Stepwise substitutions in a minibinder against a glucan branching enzyme

The target was a 1,4-alpha-glucan branching enzyme from Pseudomonadota, or possibly one domain of it. Its binding site combined strands and loops, with exposed aromatic side chains among charged ones.

Target sequence: MSSANSTKDHDKIKSWIEKHDGKPAIVKGTEDDGDGAGLLRVKFSNDDDLEEVEWQEFFSTFDESDLSFLYQDDKDSRFFKFVKGH

The starting design was a helical minibinder of 92 residues: ESFLERIKRIMDKGYSPGGPDVSYAKAMIPMMDALIKEARLDSEAGREVRRVARKLRREFKRLLREEASDEEEMRAHNEFEREMNAIIRKYQ

Co-folded model of the target and the binder:
């Protein structure tokens, strides 16, 4: 069992998401909302309420919101969290 | 769409924890509820899915109430994934 890791490194985050067949996303219909922090998601299904966005937009929102990405180095685990700060 | 395909779809659709202001445990409870509802059939696979979903729903509610650490949430998630994948492999 791997320990959880925390990172702000865009390349690590992108690599993890893609390795688990995810896509960068936001909640549908919220692309114009002022505060984007609560809107970021990772999309694992085509049949959901999430809208895929470009990595540039995803990471812009991520950085502006002062988020970190909590994850595991385990191909079989899709556990992740967006966490404030740190 | 088969029962197991619907179960997988629920897991994929519901597995998108909210942003930083949403507890991971709180985000997982709706997935547990959806799994219990989908698994209402009187079948071995359905009973096993309900058992796991009820167990983990109880666990996530406890973690939410106790404001559990990220490590505790991670362990509960990994148990959920492990048990559900085992059911899927068994009946696939």

Initially, the binder's helix 1 lay against target F44, R78 and F80, and the following loop reached target L67 and F82. Helix 4 covered target Q72 and F79 and formed salt bridges with target R78 and K81. All structures and outcomes here were computed rather than measured, with each predicted complex judged at its interface. Each step made substitutions in the binder and was compared with the best design so far, called the working design.

Following P20Y and N85D, the binder was predicted to bind more strongly. The loop proline had rested against target L67, F82, V83 and K84. Tyrosine gave up V83 but reached L39 and L40, hydrogen bonding to the L40 backbone, while its own backbone paired with F82, as proline's cannot readily do. Position 85 in helix 4 made no lasting contact either way. Tyrosine was the likelier contributor, though it was not tested alone, and both substitutions entered the working design.

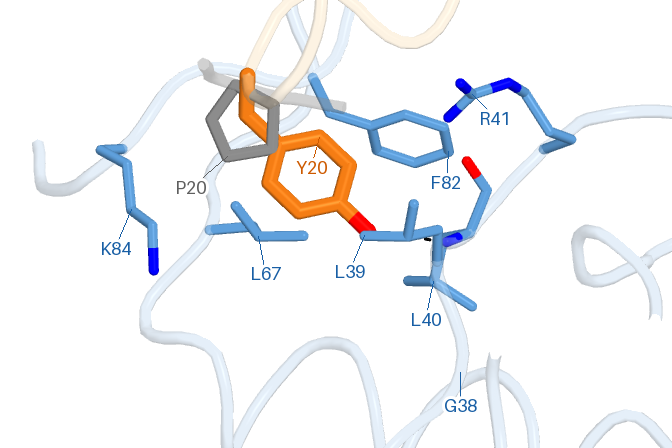
P20Y near target L39, L40, L67 and F82, with the old side chain gray, the new one orange and target residues blue. These views use one predicted model apiece and draw its polar contacts as dashes; the text goes by what most predictions agree on, which may be fewer bonds.

The predicted outcome for Y20S with E73Q was a loss. Serine traded the tyrosine's broad contacts for one with target V83. In helix 4, neutral glutamine gave up the salt bridge to target K81 and only grazed F79. Either change could have been responsible.

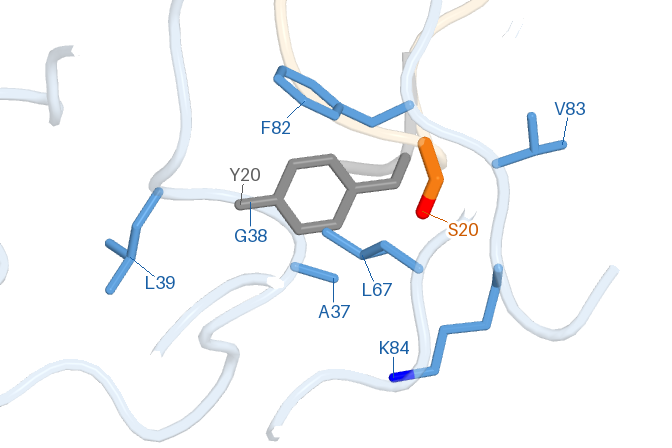
Y20S near target L67, F82, V83 and K84.

E73R greatly weakened predicted binding, and the variant could not be placed reliably on the target. Its contacts were therefore unknown, but putting a positive charge where glutamate had paired with target K81 plausibly turned attraction into repulsion.

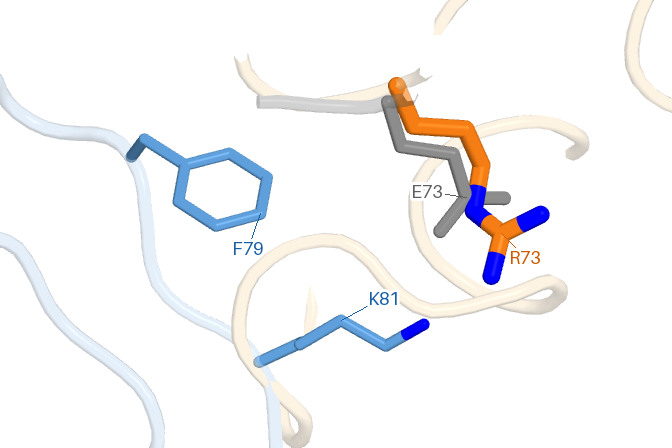
E73R, laid onto the earlier design's pose, near target F79 and K81.

After Y20L, the binder was expected to bind more weakly. Leucine lay against target A37 and G38 instead of the tyrosine's patch, and the hydrogen bonds to L40 and F82 disappeared. In this version of the loop, hydrophobicity alone did not seem to replace tyrosine.

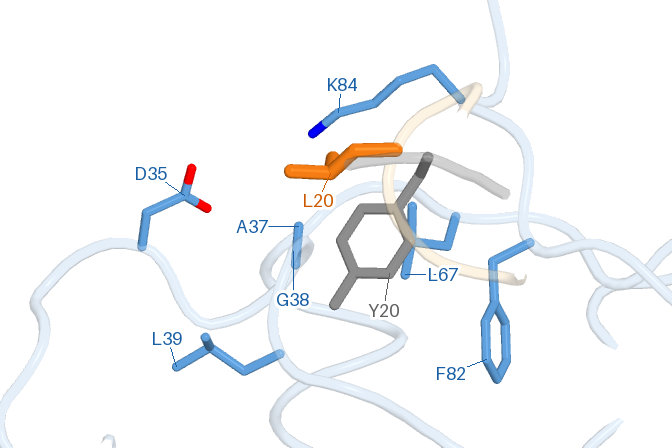
Y20L near target A37, G38, L67 and F82.

For N78T, the computed result was a large loss. The helix 4 asparagine had hydrogen bonded to target Q72 and S77, whereas threonine reached only Q72. Binder H77 also lost its bond to the target F79 backbone. A shorter, branched side chain apparently fitted this polar spot poorly.

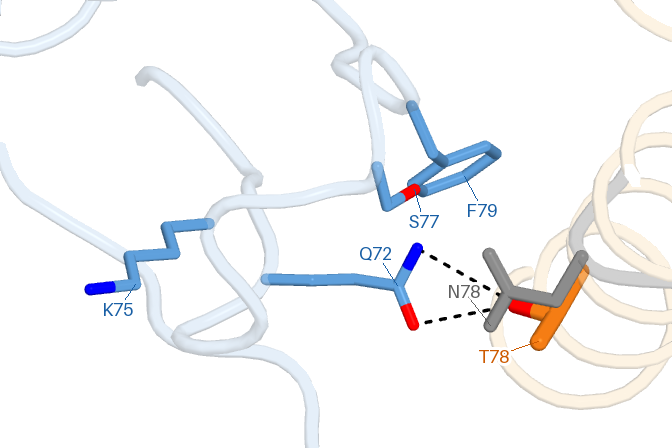
N78T near target Q72, S77 and F79.

Y20V with N78D weakened modelled binding. Valine touched target A37, L67, V83 and K84 but lost the tyrosine's contacts with L39, L40 and F82. Aspartate kept the asparagine's hydrogen bonds and added a salt bridge to target K75. That made valine the more obvious suspect, although the effects were not separated.

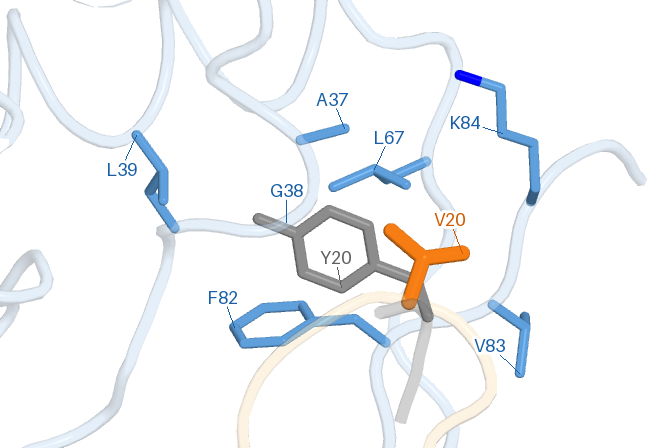
Y20V near target A37, L67, V83 and K84.

With G18I and E71D, the binder was predicted to bind more strongly. The loop glycine had made a backbone hydrogen bond to target F82, while isoleucine instead set a hydrophobic side chain against F80. Position 71 in helix 4 stayed peripheral, brushing target S3 before and A4 afterward. Covering the aromatic ring may have helped, but several hydrogen bonds also shifted and neither substitution was isolated. Both were carried forward.

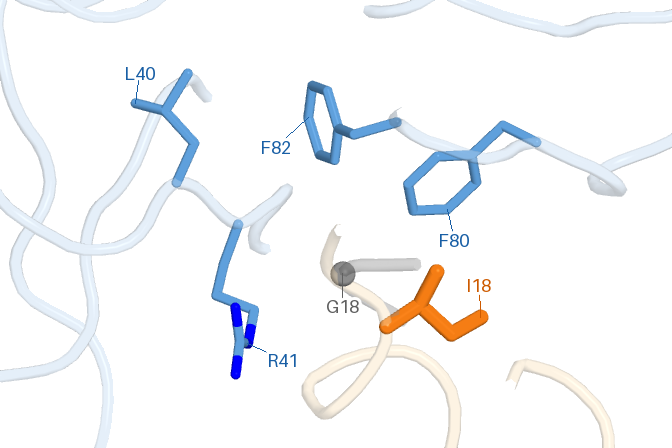
G18I near target R41, F80 and F82.

The predicted outcome for S16F with E81D was a large loss. In helix 1, serine had hydrogen bonded to target R41 and D47; phenylalanine lay against R41 and F80 instead. Binder I18 lost its contact with F80, and binder D21 its salt bridge to R41, suggesting that the bulky ring disturbed the loop. In helix 4, the shorter aspartate lost target S77 but formed a salt bridge with R78.

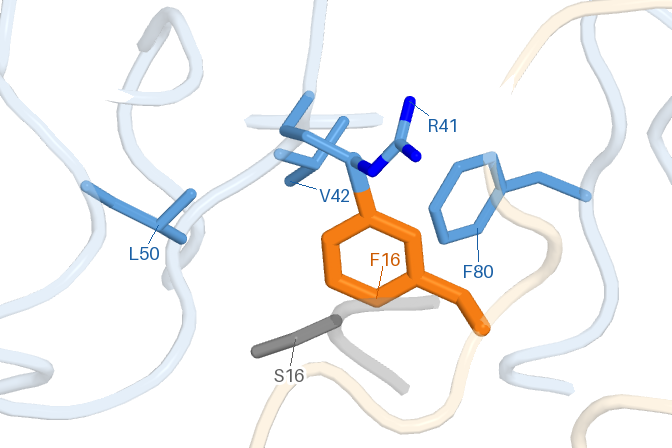
S16F, with the old binder laid onto the new pose, near target R41 and F80.

P17K strengthened predicted binding. This helix 1 proline had made a backbone hydrogen bond to target R41, and lysine barely reached that residue, so its own contacts did not explain the gain. Nearby, binder K13 formed a salt bridge with target D47, and binder S16 switched to the backbones of target F44 and S45. Removing the rigid proline may have let the segment settle differently. K17 joined the working design.

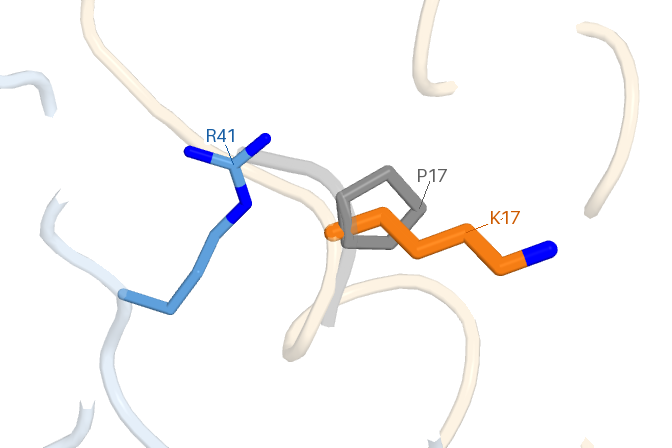
P17K near target R41.

Following N78S, the binder was expected to bind more weakly. Like threonine, serine kept the hydrogen bond to target Q72 but not the one to S77, and binder H77 also lost its bond to S77. A small hydroxyl side chain again seemed a poor replacement for the amide.

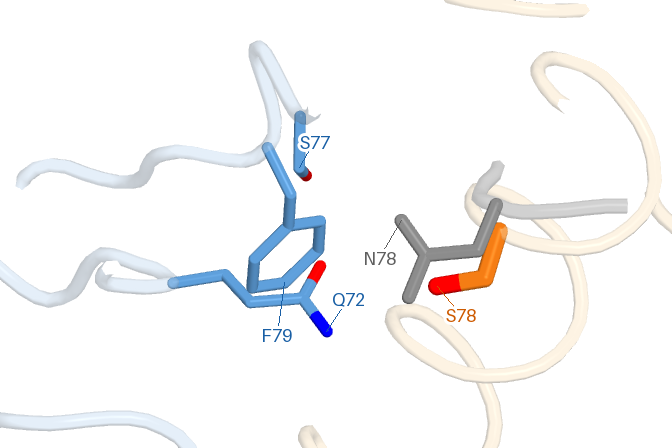
N78S near target Q72, S77 and F79.

The computed result for Y24E was a wash. The helix 2 tyrosine had touched target F79 and K81, and glutamate retained only F79, forming no salt bridge with the lysine. The ring appeared dispensable, and Y24 stayed.

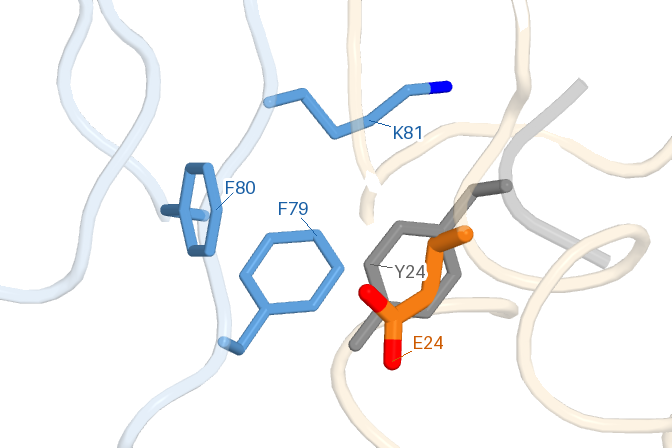
Y24E near target F79 and K81.

I18P left predicted binding about the same. Proline lay against target F80 as isoleucine had, which may have been enough despite some reshuffling of neighboring contacts. I18 was retained.

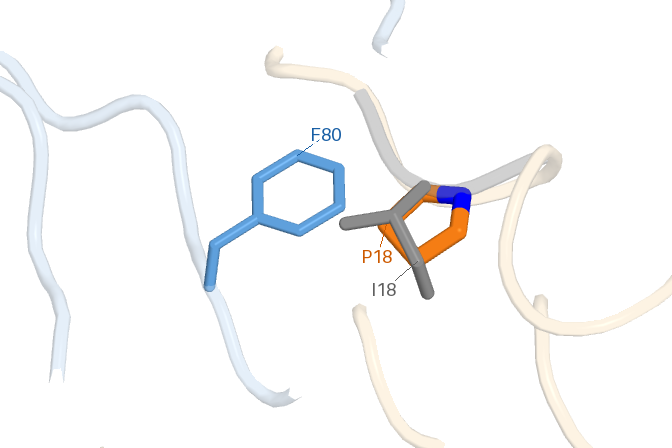
I18P near target F80.

After Y20A, the binder was predicted to bind about as strongly as before. By now the tyrosine touched target L67, F82, V83 and K84 without its earlier hydrogen bonds, and alanine kept only F82. Since the earlier replacements preceded the substitutions at binder positions 17 and 18, the altered loop may have depended less on tyrosine. Y20 nevertheless stayed.

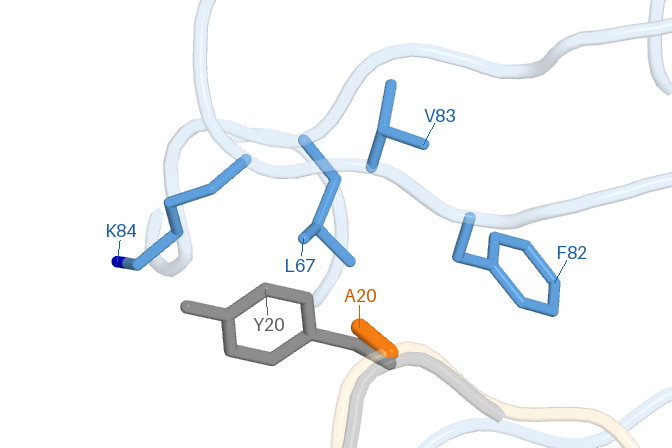
Y20A near target L67, F82, V83 and K84.

For G19A, the modelled outcome was essentially no change. The loop glycine had only skimmed target L40, R41 and F82. Alanine rested against R41, but binder D21 lost its salt bridge to that residue and its contact with L39, perhaps offsetting any benefit. Glycine was kept.

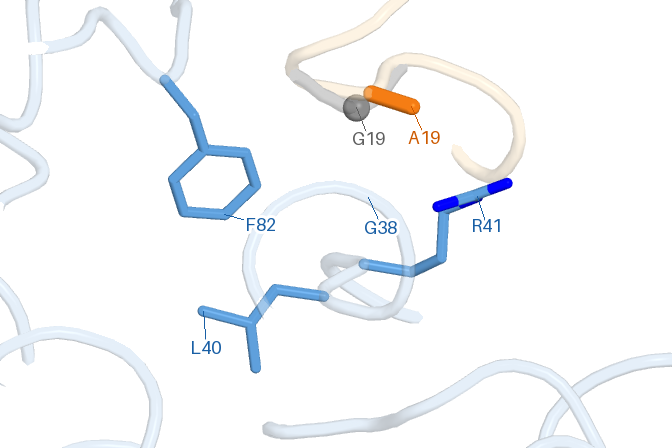
G19A near target L40, R41 and F82.

I18M left computed binding much as it was. Methionine covered target F80 just as isoleucine and proline had, suggesting that this contact accepted varied nonpolar shapes. The working design was unchanged.

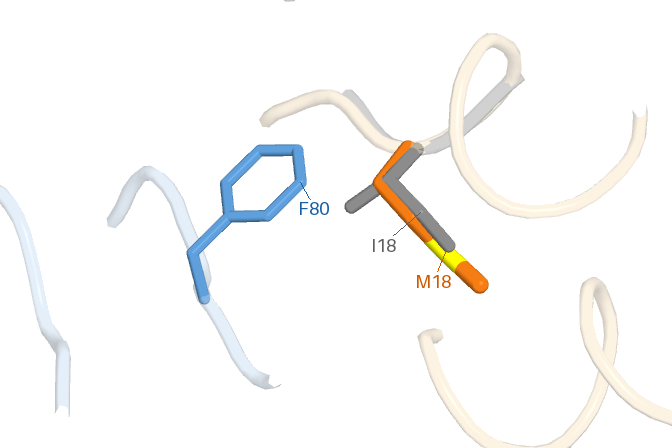
I18M near target F80.

With D12E and N78A, the binder was predicted to bind far more weakly. In helix 1, glutamate preserved the aspartate's contact with target F44 and salt bridge to R78. Alanine lost the hydrogen bonds to target Q72 and S77. Earlier results at binder position 78 pointed toward alanine as the cause, without clearing D12E.

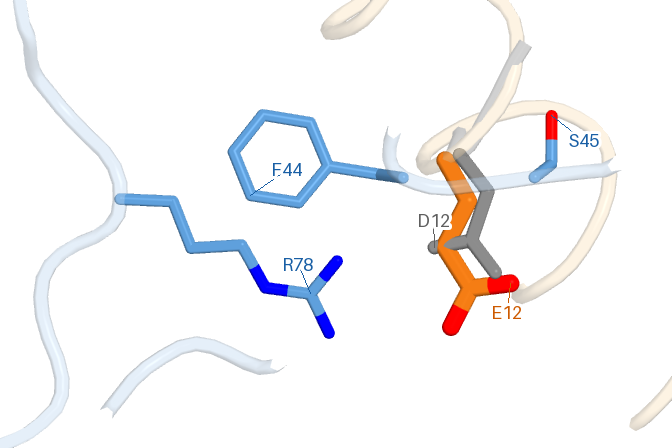
D12E near target F44, S45 and R78.

The predicted outcome for D70E with E81D was a loss. At position 70 in helix 4, glutamate kept the contacts with target L70 and K81, including the salt bridge. Aspartate at binder position 81 still bonded to the target R78 backbone but again lost S77. Its shorter reach was a plausible, unisolated cause.

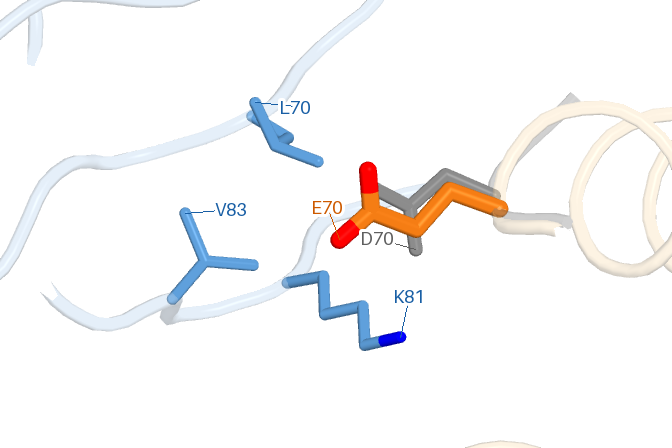
D70E near target L70 and K81.

D12Y with M74T greatly weakened modelled binding. Tyrosine still touched target F44 but replaced the salt bridge to R78 with a hydrogen bond and side-chain contact. In helix 4, methionine had spanned target S3, A4, Q72 and F79, whereas threonine reached only the latter two. Lost charge pairing, lost reach or both could have mattered.

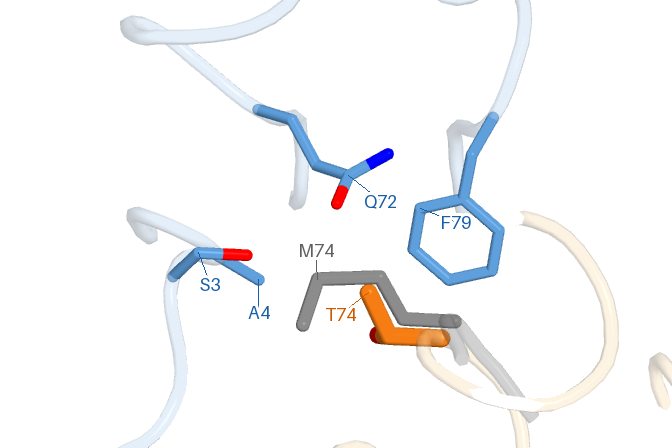
M74T near target S3, A4, Q72 and F79.

Following E81Q, the binder was expected to bind more strongly. Glutamate had hydrogen bonded to target S77 and the R78 backbone. Glutamine lay against both residues and bonded to the backbones of D76 and R78. Its amide has the same reach but can donate hydrogen bonds to backbone carbonyls, and removing a negative charge near target D76 may also have helped. The substitution was kept.

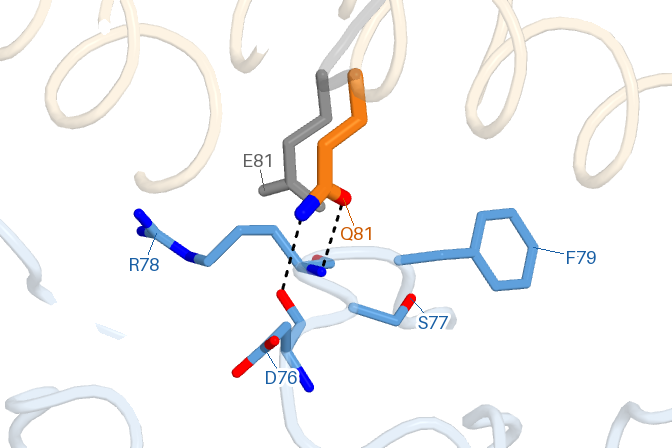
E81Q near target D76, S77 and R78.

This design was the best overall, carrying P17K, G18I, P20Y, E71D, E81Q and N85D. Its interface was modelled with confidence, and its predicted binding was far better than that of the starting design.

Final sequence: ESFLERIKRIMDKGYSKIGYDVSYAKAMIPMMDALIKEARLDSEAGREVRRVARKLRREFKRLLREEASDDEEMRAHNEFQREMDAIIRKYQ

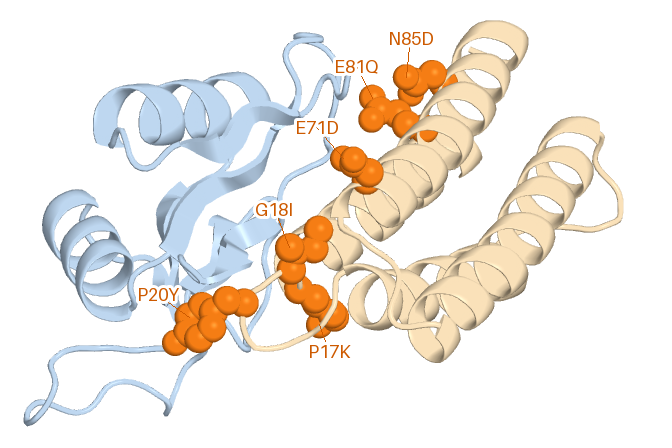
The final complex, with the target pale blue, the binder pale orange and side chains that differ from the start shown as orange spheres.

Against this target, the predictions favored a closely fitted helix 4. The clearest preferences were for amides: asparagine at binder position 78, facing target Q72, and glutamine at 81, against the backbone of target D76 and R78. They also favored an acid at binder position 73, opposite target K81. With less direct evidence, they supported keeping the binder's D70 beside that lysine, its D12 paired with target R78, and its long M74 across target A4, Q72 and F79.

Around the binder's loop, the predictions favored lysine over proline at 17, which finally paired with target D47, and accepted several nonpolar side chains at 18, over target F80. Tyrosine at 20 suited the patch around target F82, though alanine later did about as well, and positions 19 and 24 each tolerated a substitution. The predictions argued against arginine at binder position 73 and small side chains at 78. From paired substitutions only, they also cautioned against a bulky ring at 16 and shorter side chains at 74 or 81.